The target is a DUF5082 domain-containing protein from Streptococcus.

Target sequence: MGKAAIQAQINAKRGELIVLNGKISELTACLNALTAFSTDIEYVLKSHEHIKATYHLAGTPYLNETNNEEDIIKQAERSLSEKKDEVVRKLSLKIVELEGQKLAIGTAITILEMSKSMTKEA

Starting nanobody, numbered sequentially along the chain: QLQLVESGGGLVQPGGSLRLSCAASGFTFSDYGMAWVRQPHGKGLEYIATITSSGVYKYYSDSVKGRFTISRDNAKNTLYLQMNSLKPEDTAMYYCARLDEENDNFSLYKGQGTQVTVSS

Backbone model:
Amino acid sequence: MGKAAIQAQINAKRGELIVLNGKISELTACLNALTAFSTDIEYVLKSHEHIKATYHLAGTPYLNETNNEEDIIKQAERSLSEKKDEVVRKLSLKIVELEGQKLAIGTAITILEMSKSMTKEA
Amino acid sequence: QLQLVESGGGLVQPGGSLRLSCAASGFTFSDYGMAWVRQPHGKGLEYIATITSSGVYKYYSDSVKGRFTISRDNAKNTLYLQMNSLKPEDTAMYYCARLDEENDNFSLYKGQGTQVTVSS
């Protein structure tokens, strides 16, 4: 196989890398945005529980009504956290899969470059 | 300093099996994807298989798919290649390789290799 034919194969595989890099970049941006969203939710939840603990000592009527509402909120918070964790896991696995595809293509490119350097120029 | 040391090669009859090992040191093995490549005598390098850093995803060349299995043990810093149904065409020097990428530039670090000879 001549240098020009080897170079054509290299160029095609580099095109595939460009597509993969774009997909990884988009998924990574999604993952980062989701992580930032979770931080805001957790802070609000901790603040609410802190207020509950403070007013527990202040009076029973306020505590009883607050406890009923907080149970509903805690269940919703747990459900949301579980869904977020599932999406984070799926995004992370997809990114790793695409990086594996890059590794395979990059290995092939490296071998083609070595083959081109050992080929007589015609 | 980075070292990749392949072992497990030898002489085997057609249809036989071998398991290659690659001991890695001098870098954080679990951070890197790894590959096996081979070089038949007097010929260029040939891609065989790749495995992601976690070991979850594996990729194979068409010439070995279904016969070879790449695997890794990150606790032992070791990469493996299980070769089954060996053919005379599989005779080559086999290299363990770490692939580095920097801004779409790839470089391949390979060890000394281990010889596999498939002959009657």
């Amino acid at each position: 196989m001549g240098k020009a034919a080897i170079q054509a194969q290299i160029n095609a595989k580099r095109g595939e890398l460009i597509v993969l890099n774009g997909k990884i970049s988009e998924l990574t941006a999604c993952l980062n945005a989701l992580t930032a969203f979770s931080t805001d939710i957790e802070y609000v939840l901790k603040s609410h529980e802190h207020i509950k603990a403070t007013y527990h000592l202040a009076g029973t009527p306020y505590l009883n009504e607050t406890n009923n509402e907080e149970d509903i909120i805690k269940q919703a918070e747990r459900s949301l956290s579980e869904k977020k964790d599932e999406v984070v896991r799926k995004l992370s696995l997809k990114i790793v899969e695409l990086e594996g595809q890059k590794l395979a293509i990059g290995t092939a490119i490296t071998i083609l470059e070595m083959s081109k350097s050992m080929t007589k120029e015609a | 300093q980075l070292q990749l040391v392949e072992s497990g090669g030898g002489l085997v009859q057609p249809g036989g099996s071998l398991r290659l090992s690659c001991a890695a040191s001098g870098f954080t093995f679990s951070d890197y994807g790894m590959a096996w490549v081979r070089q038949p005598h007097g010929k260029g390098l040939e891609y065989i298989a790749t495995i992601t850093s976690s070991g979850v995803y594996k990729y194979y060349s068409d010439s070995v798919k279904g016969r070879f299995t790449i695997s890794r043990d990150n606790a032992k810093n070791t990469l493996y290649l299980q070769m089954n149904s060996l053919k005379p065409e599989d005779t080559a020097m086999y290299y363990c390789a770490r692939l580095d990428e920097e801004n779409d530039n790839f470089s391949l670090y390979k060890g000394q290799g281990t010889q596999v000879t498939v002959s009657s």

All structures and binding outcomes here are a model's predictions, not measurements.

Judge the nanobody mutant with Tyr59→Ile and Leu99→Asn: does binding to the target drop?

Result: No, predicted binding holds about steady, and the starting design remains the current lead. Ile59 still lies against target Gly100, Gln101 and Ala104 but lacks tyrosine's hydrogen bond to the target's Glu97 backbone. Asn99 stays on target Leu103 and trades packing on Gly106 and Thr107 for a hydrogen bond to Thr107. A loss and a gain may be cancelling.

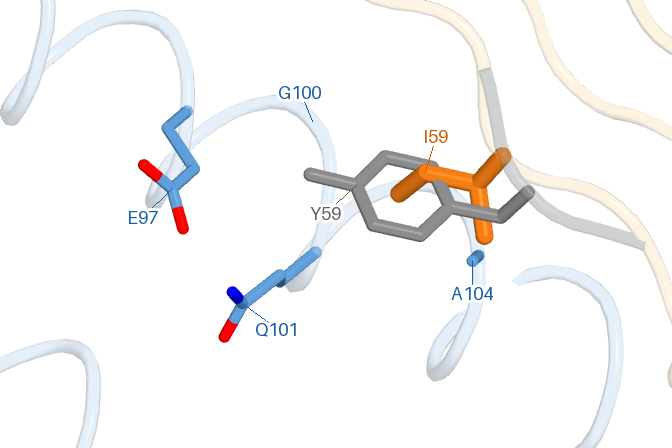
Tyr59→Ile, with the old side chain in gray, the new one in orange, and target Glu97, Gly100, Gln101 and Ala104 in blue. In every panel, a dashed line is a polar contact in that particular model; the description keeps to bonds found in a majority of the models.

What is the expected binding outcome of Gly33→Phe with Ala35→Tyr?

Result: Probably much weaker binding, so neither edit is kept. The original small residues only graze target Leu103 and Thr107, respectively, and the mutant cannot be placed reliably on the target. There may be no room for one or both rings.

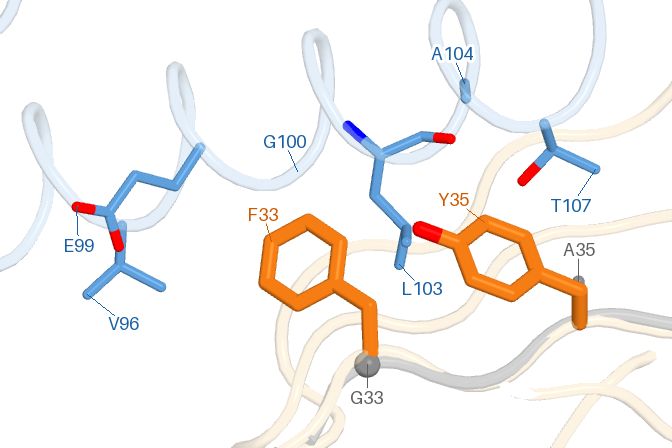
Gly33→Phe and Ala35→Tyr, overlaid on the earlier pose near target Gly100, Leu103, Ala104 and Thr107.

Should Phe106→Tyr be avoided?

Result: Not necessarily; it is predicted to be neutral, and the current lead stands. Tyrosine keeps the contact with target Gly106, loses Leu17 and makes a backbone hydrogen bond to Thr110. Binder Asp104 also gains a salt bridge to target Lys102. The added hydroxyl seems tolerated here, without net benefit.

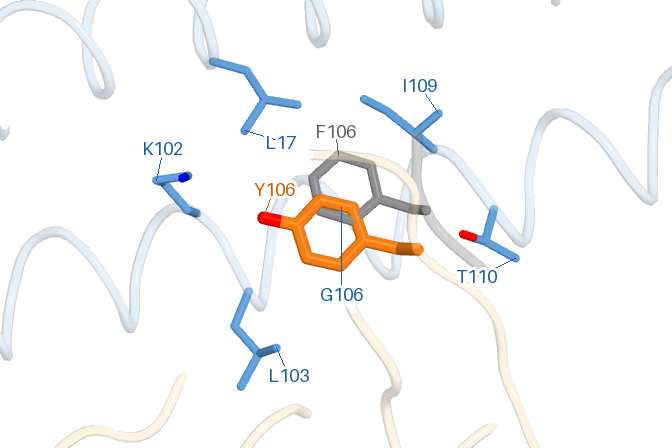
Phe106→Tyr beside target Leu17, Lys102, Gly106 and Thr110.

Consider the mutant with Thr50→Ser and Phe106→Arg: does binding fall?

Result: Yes, modelled binding falls sharply, and the pair is dropped. In the current lead, Thr50 rests on target Leu103 and Ala104, and Phe106 on target Leu17 and Gly106. The mutant has no dependable pose. Removing a methyl group or bringing a charge onto these nonpolar surfaces could each be responsible.

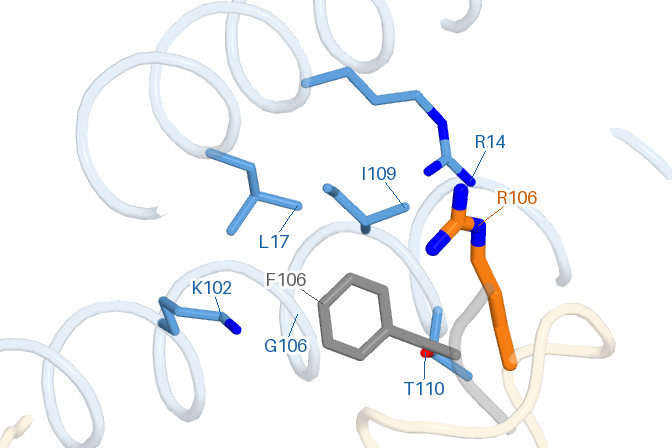
Phe106→Arg, overlaid on the earlier pose near target Arg14, Leu17, Lys102 and Gly106.

What should we expect from Leu99→Phe with Leu108→Phe?

Result: Probably diminished binding, so both leucines stay. Binder Leu99 contacts target Leu103, Gly106 and Thr107, while binder Leu108 meets target Thr110. With phenylalanines, the binding geometry becomes uncertain. Both sites remain hydrophobic, which suggests a problem of size or shape at one or both.

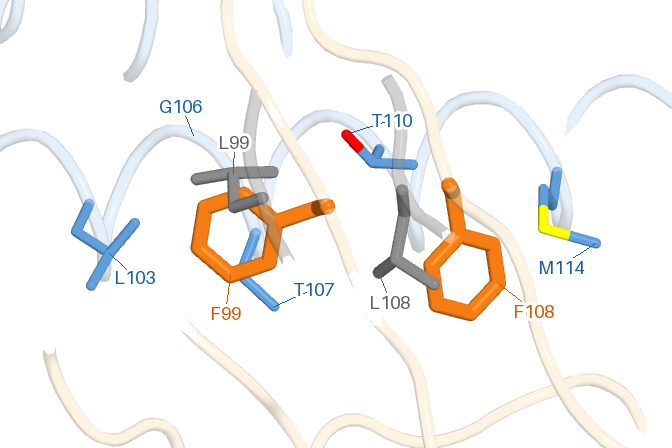
Leu99→Phe and Leu108→Phe with target Leu103, Gly106, Thr107, Thr110 and Met114.

Should the combination of Asn103→Gly and Asp104→Leu be avoided?

Result: No, it boosts predicted binding and becomes the current lead. Binder Asn103 has no stable contact, whereas Gly103 forms a backbone hydrogen bond to target Lys102. Leu104 exchanges aspartate's hydrogen bonds with target Arg14 and Asn21 for packing against Leu17 and Asn21. Glycine may let the loop settle while leucine covers nonpolar surface, but this mutant cannot separate their contributions.

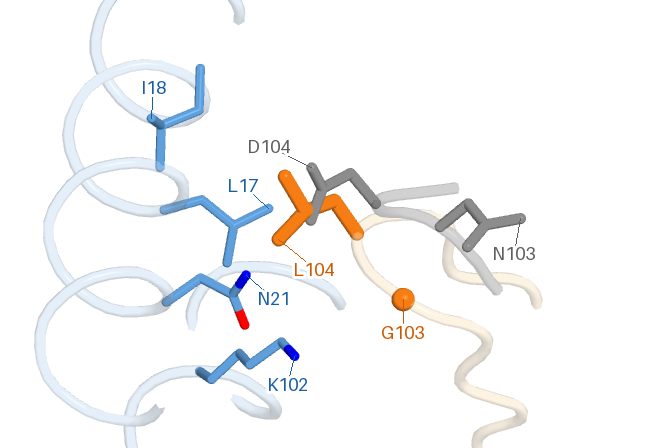
Asn103→Gly and Asp104→Leu beside target Leu17, Ile18, Asn21 and Lys102.

Judge the mutant carrying Glu101→Tyr and Leu104→Asp: does binding drop?

Result: Yes, it is predicted to drop, and the current lead is unchanged. Tyr101 packs against target Lys102 and Leu103 and hydrogen-bonds to target Glu99, but gives up the salt bridge to Lys102. Asp104 recovers its earlier hydrogen bonds at the expense of leucine's packing, and binder Gly103 loses its backbone bond. The new contacts apparently do not repay these losses.

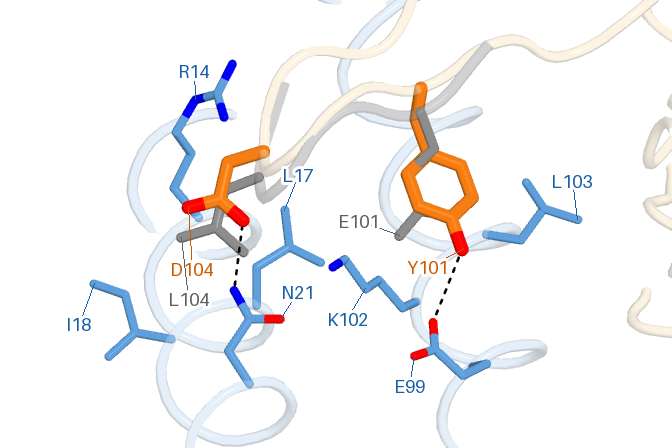
Glu101→Tyr and Leu104→Asp with target Arg14, Leu17, Asn21, Glu99, Lys102 and Leu103.

What is the likely effect of Gly103→Trp?

Result: Probably a large loss of binding, so glycine stays. Tryptophan finds no lasting partner, the backbone bond to target Lys102 disappears, and binder Leu104 leaves target Leu17. Glycine can adopt backbone angles that other residues disfavor, and this loop may depend on that freedom.

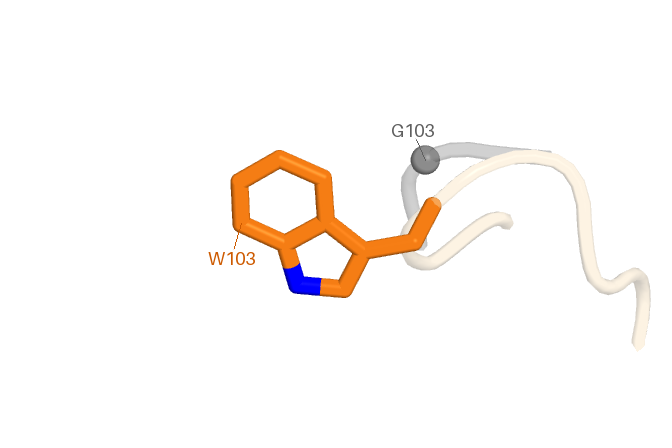
Gly103→Trp, with no target residue near enough to be drawn.

Is Leu99→Thr an edit to avoid?

Result: No, computed binding improves, and this mutant becomes the current lead. Threonine retains the contact with target Leu103 but not leucine's packing on Thr107. The contacts alone do not explain the gain, though a smaller, polar side chain may sit more comfortably beside that target hydroxyl.

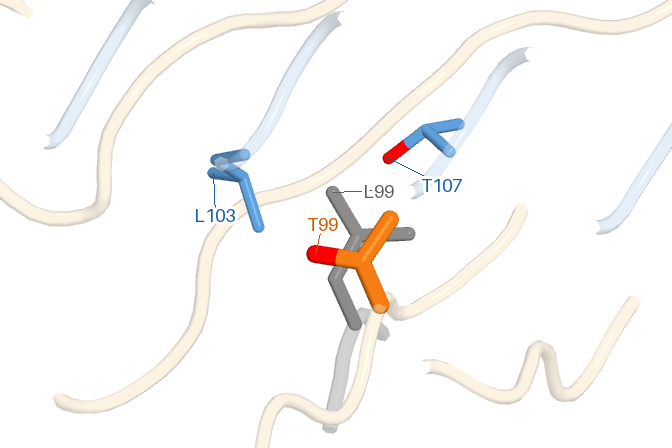
Leu99→Thr next to target Leu103 and Thr107.

Assess the Tyr57→Leu mutant: does binding weaken?

Result: No, it climbs in the model, and Leu57 joins the current lead. Both side chains rest against target Val96 and Glu97, so no new contact accounts for the difference. Leucine may simply fit this patch with less bulk.

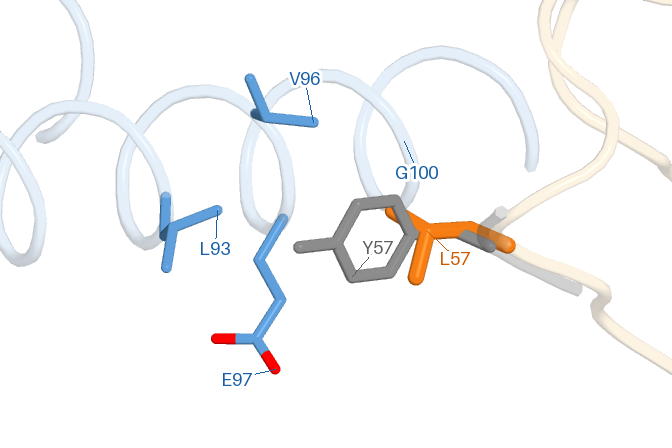
Tyr57→Leu beside target Leu93, Val96, Glu97 and Gly100.

What binding outcome is expected for Tyr59→Asn?

Result: Probably greatly diminished binding, and the edit is discarded. In the current lead, Tyr59 spans target Gly100, Gln101 and Ala104 and hydrogen-bonds to the backbone of Glu97 and Gln101. Asparagine keeps only the Ala104 contact. Although polar, it seems too short to reach those backbone groups or cover the same surface.

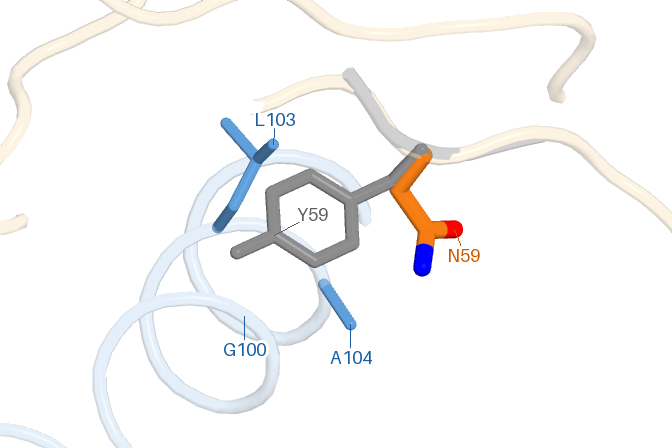
Tyr59→Asn near target Gly100, Leu103 and Ala104, with the old binder overlaid on the new pose.

Should Leu104→Tyr be avoided?

Result: Yes, predicted binding drops, so leucine is retained. Tyrosine still touches target Asn21 but loses Leu17. This suggests that the position benefits from a well-fitted hydrophobic contact with Leu17, which a larger ring fails to supply.

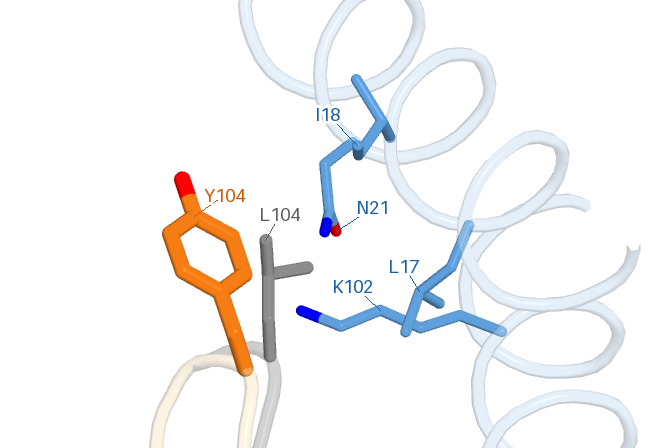
Leu104→Tyr beside target Leu17, Ile18, Asn21 and Lys102.

Judge the mutant with Thr99→Leu and Phe106→Tyr: does binding decline?

Result: Yes, computed binding declines steeply, and neither edit is carried forward. As modelled in the current lead, Thr99 hydrogen-bonds to target Thr107, which leucine's side chain cannot do. Tyr106 keeps phenylalanine's contacts and adds target Leu103, but binder Gly103 loses its bond to target Lys102. The earlier single edits point toward position 99, although tyrosine may be less welcome now that its loop has changed.

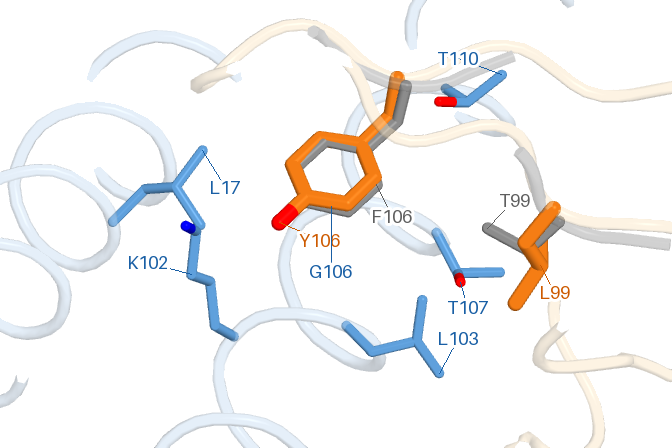
Thr99→Leu and Phe106→Tyr with target Leu17, Lys102, Leu103, Gly106, Thr107 and Thr110.

How is binding expected to respond to Thr52→Trp?

Result: It probably becomes far weaker, so Thr52 stays. Threonine just brushes target Gly100 and Leu103, whereas tryptophan presses on target Glu99 and Gly100. Other packing contacts appear, but binder Thr99 loses its hydrogen bond to target Thr107. The large ring may disturb the neighboring fit even as it adds contact.

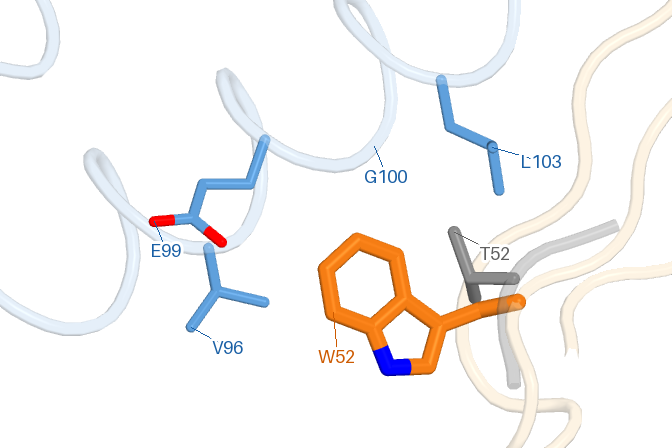
Thr52→Trp beside target Val96, Glu99, Gly100 and Leu103.

Should Tyr59→Leu together with Leu104→Lys be avoided?

Result: Yes, predicted binding drops heavily, and the current lead stands. Leu59 loses tyrosine's hydrogen bonds and touches only target Leu103. Lys104 abandons target Leu17 and Asn21 and scarcely reaches Arg14, whose like charge may repel it. The whole binder shifts, plausibly because separate anchors are weakened at once, and neither edit can be blamed alone.

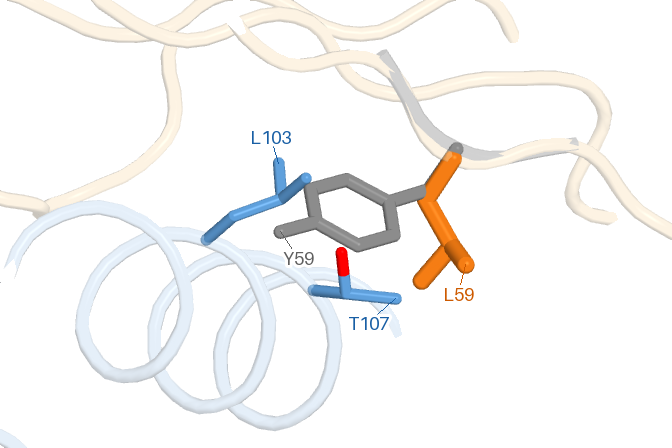
Tyr59→Leu near target Leu103 and Thr107, with the old binder overlaid on the new pose.

The best design overall carries Tyr57→Leu, Leu99→Thr, Asn103→Gly and Asp104→Leu. It is predicted to bind far better than the start, with a confidently modelled interface.

Final sequence: QLQLVESGGGLVQPGGSLRLSCAASGFTFSDYGMAWVRQPHGKGLEYIATITSSGVLKYYSDSVKGRFTISRDNAKNTLYLQMNSLKPEDTAMYYCARTDEEGLNFSLYKGQGTQVTVSS

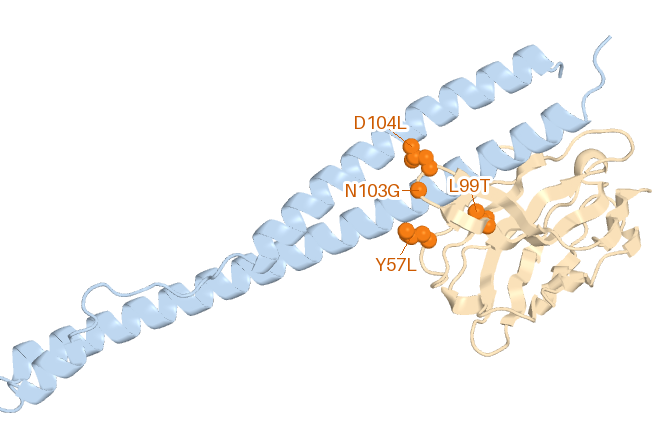
The whole final complex, with the target in pale blue, the binder in pale orange and the edited side chains as orange spheres.

Against this helical surface, the predictions favor close nonpolar packing supported by well-placed polar contacts. Binder Val37, Leu45, Tyr47 and Leu108 cover the target from Thr107 to Met118, and binder Thr50 sits on target Leu103 and Ala104, though none is tested alone. Binder position 57 favors leucine against target Val96. Position 59 favors tyrosine, whose ring lies over target Gly100 within hydrogen-bonding reach of the backbone; isoleucine is tolerated there, at least alongside Asn99. Position 99 does best with a small, polar threonine near target Thr107.

Further along that binder loop, the preferred combination is an acidic Glu101 and a flexible Gly103 engaging target Lys102, with hydrophobic Leu104 and Phe106 on target Leu17. The predictions argue against tryptophan at binder positions 52 and 103, asparagine at 59 and tyrosine at 104. Less certainly, since these edits come in pairs, they also disfavor aromatic rings at 33, 35, 99, 101 and 108, and charged side chains at 104 and 106.